How does a small protein hold on to a surface that is both greasy and negatively charged? At this site on a response regulator from Bacteroidota, methionines, an alanine and a tyrosine sit among glutamates and aspartates. A binder has to cover the nonpolar side chains without stranding the nearby carboxylates, which need water or a polar partner.

The target sequence is: MIKLLWIDDNLDHDLTEKRMALYMEDDIDPHFARDATEAYYRLREDAFDVVIVDLRLPPGPDDMWNEHRDNGVQKYGHVLLSIVKGEMNGHFQHLHATRFGVFTIEAVEENPGLFLPPINLPEANFKMKTHAYYEDAFLDFIRNLNGS

The starting design, a 63-residue minibinder, is: SPPIKIMSDESDIIALARFIVSKGIYEGPAMQAYLDANGYKMASSRAKRIFVKEFVKAVAEAQ

Modelled complex:
């Protein structure tokens, strides 16, 4: 059973078919967050086997993002990953075995910072949404992350 | 437990998805619980894709 957290603000829109498909898989226990605030607290409080993050994620209501908003930050999925991966010896050490992936509309070339510290995302853990039009490719991505 | 019904025919899969929505089932957990309770299994990844596409379409039409 793969305990999955899927973090994306389009889960009730463009991603509804993928979201419904997850419930049909016997080996996946899906959990969801729709903004960076919800995602932060889910990650703080629980352990997951696989976490998938959209880069273009809204911050949500928490004041923790106020300075980022004041500085014009647009990609709160990237900020979230930086915080979590940067605190793996602290607040997020319970996620030490967790596999992190990015599932986004953006190209890999637009996001070189993902592959640098503290995130250090493996290239195989990046997936463009346009390369997973059908649920099959998204399900493969989840299972490949879990096996990495 | 109910007898297992393997769903492979596209028209049967579409009919099942629309029938489930006609009962007021719109969410993934309830959808899967219905399939399990009645012994429905999709025969393939293609069958799952057909089911999900029609289920989501039917929910949008009902709302």
């Amino acid at each position: 059973m793969i305990k999955l957290l899927w973090i994306d603000d389009n889960l009730d829109h463009d991603l509804t078919e993928k979201r419904m498909a997850l419930y049909m898989e016997d080996d996946i226990d899906p959990h969801f967050a729709r903004d960076a605030t919800e995602a932060y607290y889910r990650l703080r409080e629980d352990a997951f086997d696989v976490v998938i993050v959209d880069l273009r994620l809204p911050p949500g209501p928490d004041d923790m993002w106020n300075e980022h908003r004041d500085n014009g930050v647009q990609k709160y999925g990237h900020v979230l990953l930086s915080i979590v991966k940067g605190e793996m010896n602290g607040h997020f050490q319970h996620l030490h075995a967790t596999r992190f992936g990015v599932f986004t509309i953006e190209a890999v070339e637009e996001n070189p910072g993902l592959f640098l510290p503290p995130i250090n995302l493996p290239e195989a853990n990046f997936k463009m949404k346009t390369h997973a039009y059908y649920e099959d490719a998204f399900l493969d991505f989840i299972r490949n992350l879990n096996g990495s | 437990s109910p007898p297992i019904k393997i769903m492979s025919d596209e028209s049967d899969i579409i009919a099942l998805a629309r029938f489930i929505v006609s009962k007021g089932i719109y969410e993934g957990p309830a959808m899967q619980a219905y399939l399990d309770a009645n012994g429905y299994k999709m025969a393939s990844s293609r069958a799952k894709r057909i089911f999900v596409k029609e289920f989501v379409k039917a929910v949008a039409e009902a709302q």

All structures and outcomes here are computed, so better and worse reflect predictions and not measured affinities.

In the starting model, the binder's second helix meets target Tyr23 and Met24. Its third helix runs along the target from Thr16 to Glu25 and also reaches Tyr134 and Asp136. Each variant is made from the best design so far and compared with it. All changes are to the binder.

The first variant combines Gln32Trp and Arg49Tyr. Gln32 rests against target Tyr23, while Arg49 lies on Tyr134 and forms a salt bridge with Asp136. Computed binding goes down sharply, and both changes are dropped. The model no longer places the binder reliably. Tyrosine cannot replace arginine's charge, and tryptophan may be too bulky, but either could be responsible.

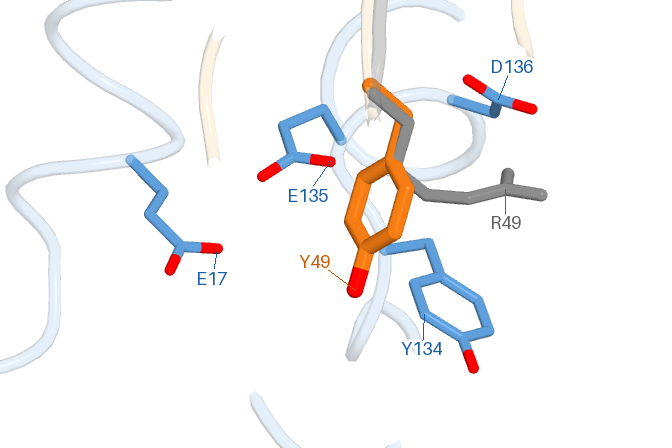
Arg49Tyr laid onto the earlier design's pose near target Glu17, Tyr134, Glu135 and Asp136, with the old side chain gray, the new one orange and target residues blue. Dashes in these pictures mark polar contacts in a single prediction; only those that persist from model to model count as bonds in the text.

Next come Gly28Phe and Lys48His. Gly28 only grazes target Met20 and Tyr23, and Lys48 pairs with Glu25. The variant ranks far lower and is set aside, with no dependable bound structure. Histidine is shorter than lysine and mostly uncharged, so it probably gives up the salt bridge, and a ring may not fit where glycine sits.

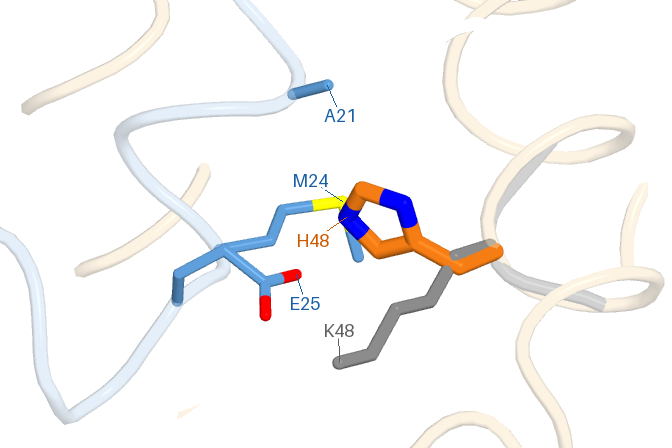
Lys48His laid onto the earlier design's pose, beside target Ala21, Met24 and Glu25.

Lys48Gln and Val52Ile alter the same partner of Glu25, along with a valine that contacts target Glu17 and Ala21. The pair is predicted to weaken binding and is not kept. The binder's position is again uncertain. Glutamine removes a charge and isoleucine adds a carbon to a possibly snug spot, so both are suspects.

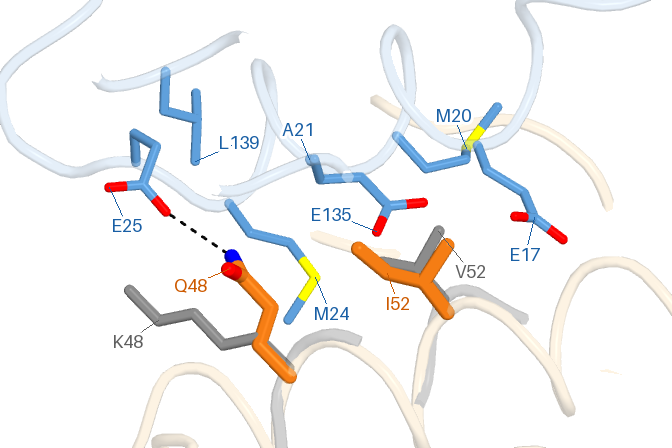
Val52Ile and Lys48Gln with target Glu17, Met20, Ala21, Met24, Glu25, Glu135 and Leu139.

Pro29Met replaces a proline lying against target Tyr23, and Lys53Arg replaces a lysine that just brushes Glu17. Computed binding is essentially unchanged, so the starting design stays. Met29 still meets Tyr23 and Arg53 now rests on Glu17, while Lys48 picks up target Met24 and Val52 picks up Met20. Extra contacts alone evidently do not guarantee a better prediction.

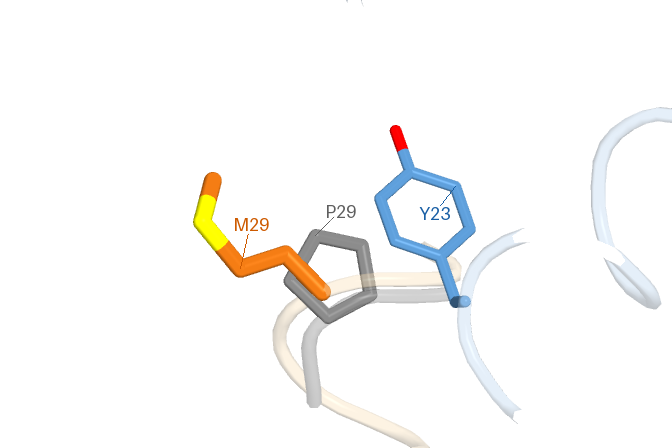
Pro29Met next to target Tyr23.

Another variant joins Val52Ala to Phe55Tyr. Val52 covers target Glu17 and Ala21, and Phe55 sits on Met20. This is computed to be strongly unfavorable, and neither change survives. No trustworthy arrangement of the complex emerges. Alanine may leave a gap, or the tyrosine hydroxyl may land somewhere too nonpolar for it.

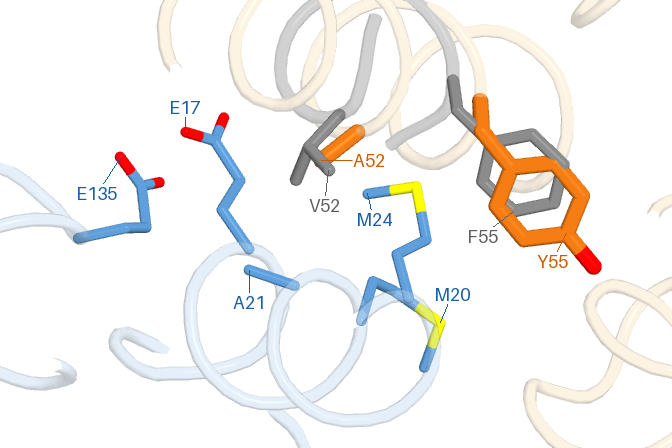
Val52Ala and Phe55Tyr with target Glu17, Met20, Ala21, Met24 and Glu135.

Glu27Tyr and Gly28Leu enlarge two residues at the entrance to the second helix. Glu27 lightly touches target Arg19 and Met20, and Gly28 skims Met20 and Tyr23. The variant ranks much lower and is discarded, its binding geometry unresolved. Both large replacements for Gly28 have now fared badly, which suggests limited room, although each came with a second change.

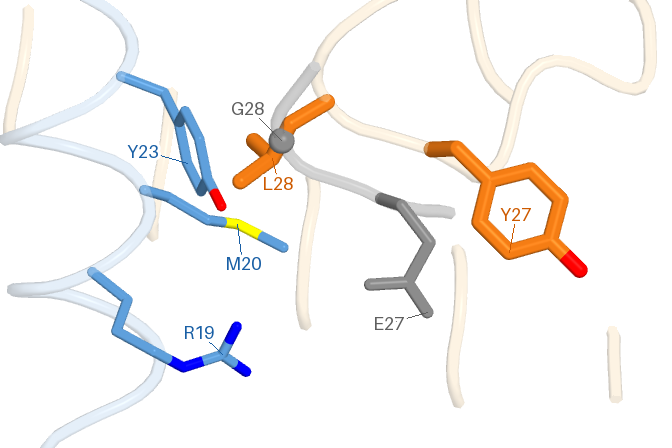
Gly28Leu and Glu27Tyr near target Arg19, Met20 and Tyr23.

Leu35Ile moves the branch point of a side chain that hardly reaches target Met24. Computed binding goes up, and this becomes the best design so far. Ile35 now presses against Met24, as does Lys48. Val52 gains Met20, and Gln32 makes a hydrogen bond to the backbone of Tyr23. The new shape seems to let the binder settle more closely around the methionines.

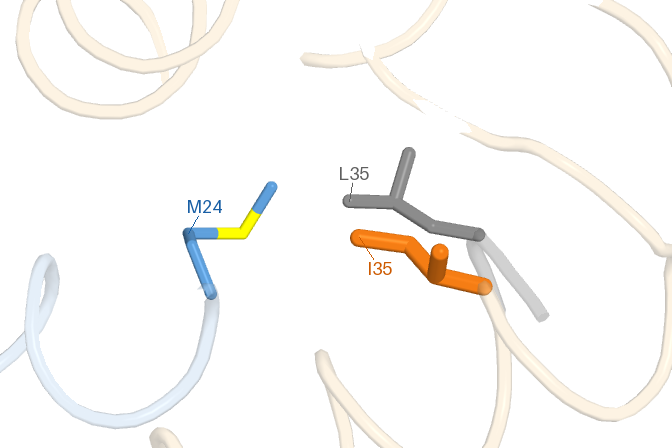
Leu35Ile beside target Met24.

On that background come Gln32Arg and Phe51Tyr. Gln32 contacts both the side chain and backbone of target Tyr23, and Phe51 lies against Met24. Together they are predicted to strengthen binding greatly, and both are carried forward. Arg32 keeps the Tyr23 contacts, adds a hydrogen bond to the Met24 backbone and forms a salt bridge with Asp26. Tyr51 still covers Met24.

Arginine suits this spot chemically, since its long, positive side chain can donate hydrogen bonds to backbone carbonyls and a carboxylate at once. That makes it a plausible source of the gain, but its share cannot be separated from the tyrosine's.

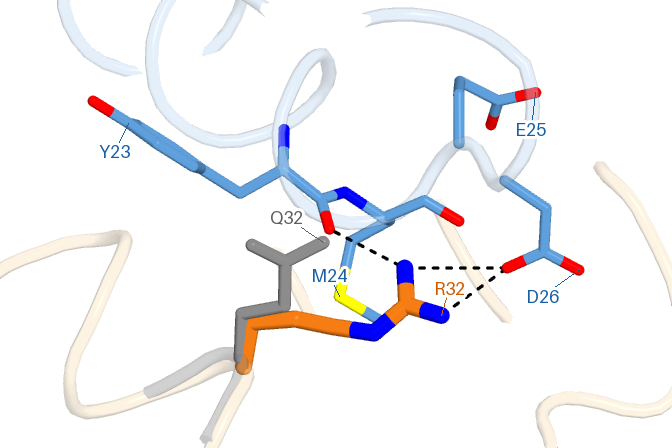
Gln32Arg with target Tyr23, Met24, Glu25 and Asp26.

Pro29Ile and Val56Thr change the proline on target Tyr23 and a valine that now spans Thr16, Glu17 and Met20. Computed binding goes down a long way, and the pair is rejected. Ile29 still touches Tyr23, but Thr56 retains only Thr16 and Glu17. Exchanging a methyl for a hydroxyl may spoil the nonpolar contact with Met20, though isoleucine could also disturb the start of the second helix.

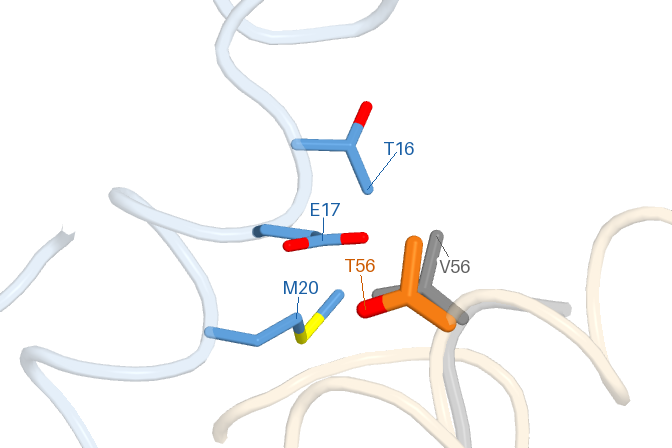
Val56Thr with target Thr16, Glu17 and Met20.

Arg32Gln is then paired with Arg49His. Arg32 engages target Tyr23, Met24 and Asp26, while Arg49 contacts Tyr134 and Asp136. The result ranks far lower, so both arginines stay. Gln32 merely leans on Tyr23, without the backbone hydrogen bonds or salt bridge. His49 keeps Tyr134 and finds a hydrogen bond to Glu135, but loses Asp136. Giving up two charge pairs on an acidic surface is the likely cost.

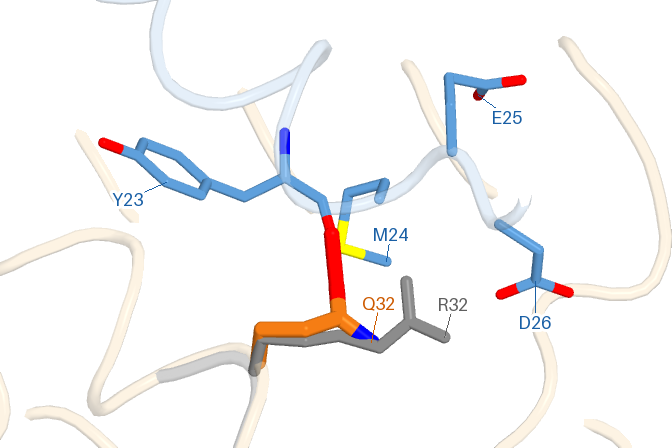
Arg32Gln with target Tyr23, Met24, Glu25 and Asp26.

Lys53Asn, made alone, changes the lysine in faint contact with target Glu17. It is computed to be unfavorable and is left out. Asn53 only brushes Glu17 and Glu135. Since the variant containing arginine here held level, a positive charge near these glutamates may help even without a salt bridge. Asparagine is also a poorer helix former.

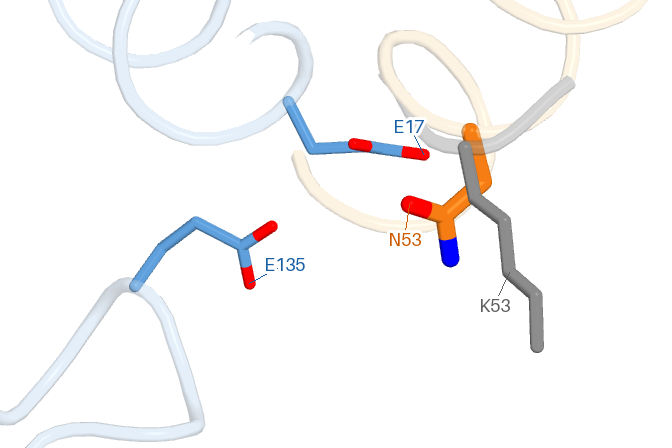
Lys53Asn near target Glu17 and Glu135.

Ser11Ala changes a residue in the first helix that has no lasting contact with the target. Computed binding goes down, and the serine is retained. Ala11 makes no steady contact either, so the interface contacts do not explain this result.

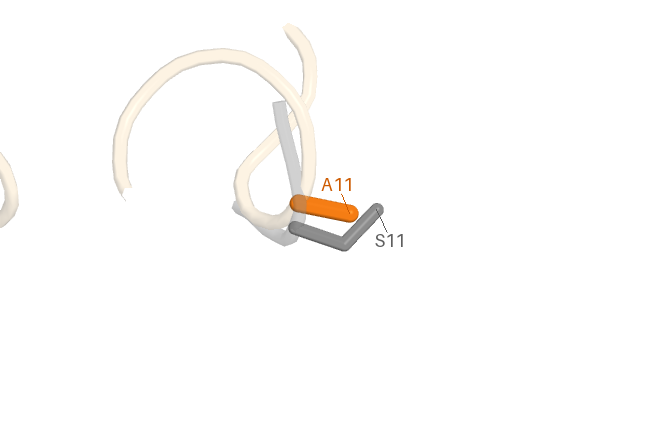
Ser11Ala, with no target residue close enough to be drawn.

Pro29Asp and Arg32Lys alter two residues resting on target Tyr23, the second also bonded to the target backbone and Asp26. They are predicted to weaken binding and are not adopted. Asp29 barely reaches Tyr23. Lys32 preserves the Tyr23 packing and the salt bridge but loses both backbone hydrogen bonds. Charge alone may be insufficient at position 32, although the reduced packing and added negative charge at 29 could also account for the decline.

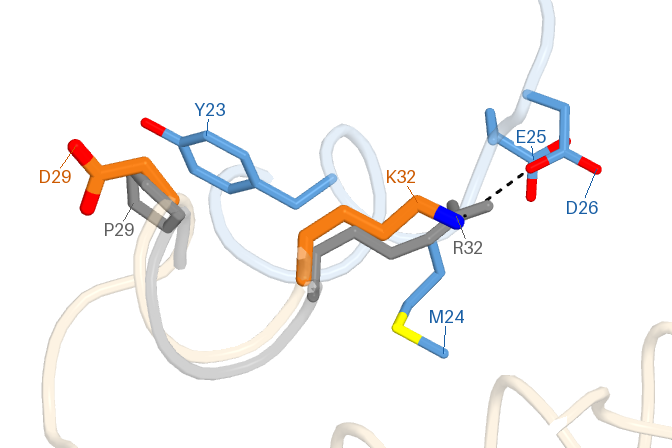
Arg32Lys and Pro29Asp with target Tyr23, Met24, Glu25 and Asp26.

Lys48Arg comes with Val56Ala. Lys48 lies across target Met24 and pairs with Glu25, and Val56 contacts Thr16, Glu17 and Met20. This variant ranks much lower and is abandoned, with no convincing placement on the target. Arginine preserves the charge, so any harm from it would probably come from shape. Alanine, like threonine earlier, offers less nonpolar surface at position 56.

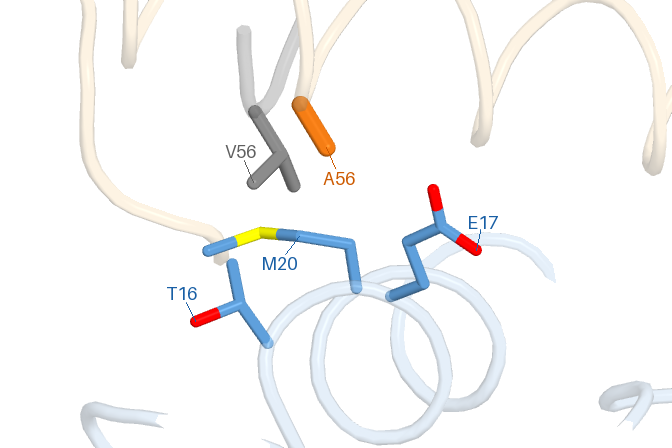
Val56Ala with target Thr16, Glu17 and Met20.

Phe19Lys changes a first-helix residue with no regular target contact, and Ile35Leu restores the original leucine in place of an isoleucine touching target Met24. Computed binding goes up, making this the best design so far. Leu35 now sits against Met24, which it hardly did at the start, while Lys19 stays clear of the interface. Added positive charge might suit the acidic target, but the contacts show no clear cause, and neither change is tested alone on this background.

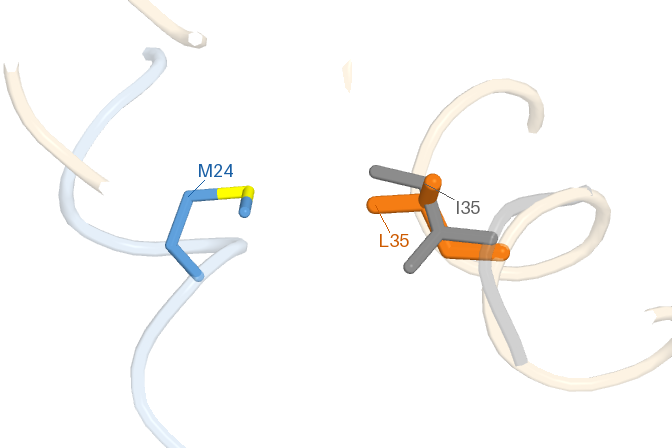
Ile35Leu beside target Met24.

Lys41Phe and Lys48Leu exchange two lysines for nonpolar residues. Lys41, on a short strand, grazes target Asp26, and Lys48 contacts Met24 and Glu25. The pair is computed to be highly unfavorable, so the lysines remain. The model cannot settle on a bound arrangement. Leucine could in principle cover Met24, but neither replacement can pair with a carboxylate, which may explain the loss.

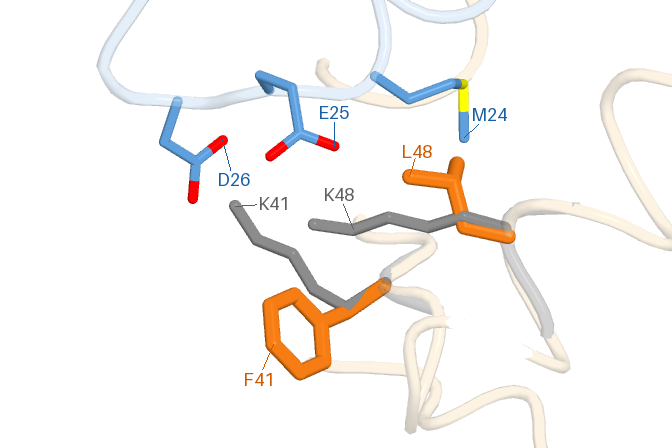
Lys48Leu and Lys41Phe laid onto the earlier design's pose, near target Met24, Glu25 and Asp26.

Glu27Asp shortens a loop residue that skims target Arg19 and Met20, and Val52Phe enlarges the valine on Glu17, Met20 and Ala21. The combination is predicted to weaken binding substantially and is not taken up. Asp27 grazes only Met20, while Phe52 keeps Met20 and Ala21 but trades Glu17 for Met24. Arg32 gains packing and a backbone hydrogen bond with Met24, yet Leu35 loses Met24 and Val56 loses Met20. The ring seems to displace its neighbors from the methionines, though Asp27 may contribute.

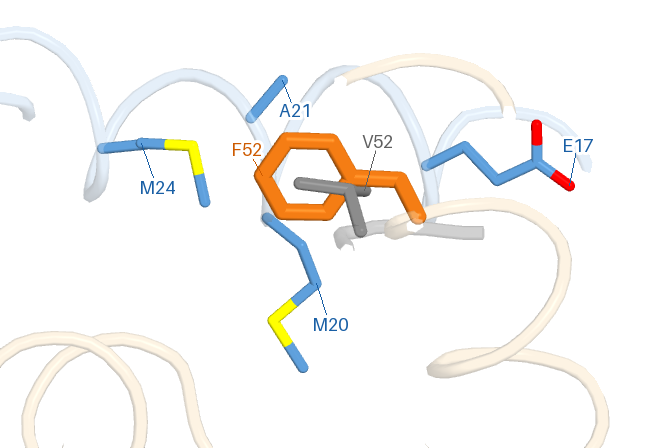
Val52Phe with target Glu17, Met20, Ala21 and Met24.

The best design overall carries Phe19Lys, Gln32Arg and Phe51Tyr, with leucine back at position 35. It ranks far higher than the start, and its interface is predicted with confidence.

Its sequence is: SPPIKIMSDESDIIALARKIVSKGIYEGPAMRAYLDANGYKMASSRAKRIYVKEFVKAVAEAQ

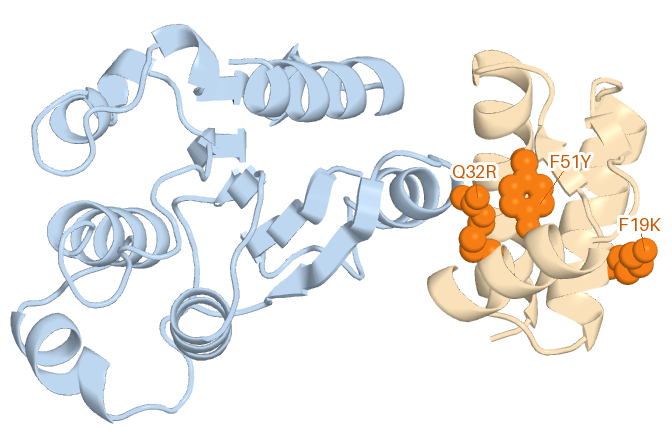
The whole final complex, with the target pale blue, the binder pale orange and side chains that differ from the start as orange spheres.

For this target, the predictions favor a closely fitted nonpolar center. Target Met24 is surrounded by binder Met31, Leu35, Met42, Tyr51 and the carbon chain of Lys48, with either leucine or isoleucine able to make the contact at 35. Target Met20 is covered by Val52, Phe55 and Val56, and Tyr23 by Pro29 and Arg32. Valine appears well sized for both 52 and 56: variants with smaller or larger residues at 52, or smaller or more polar ones at 56, all rank lower.

Around that center, the predictions favor long, positive side chains. Arg32 reaches target Asp26 and the Tyr23 backbone, Lys48 pairs with Glu25, Arg49 pairs with Asp136, and Lys53 sits near Glu17. Most changes came in pairs, so the evidence for individual positions is suggestive. Taken together, it argues against removing those charges, assuming lysine and arginine are interchangeable, putting bulk at Gly28, or disturbing the fit of the two valines.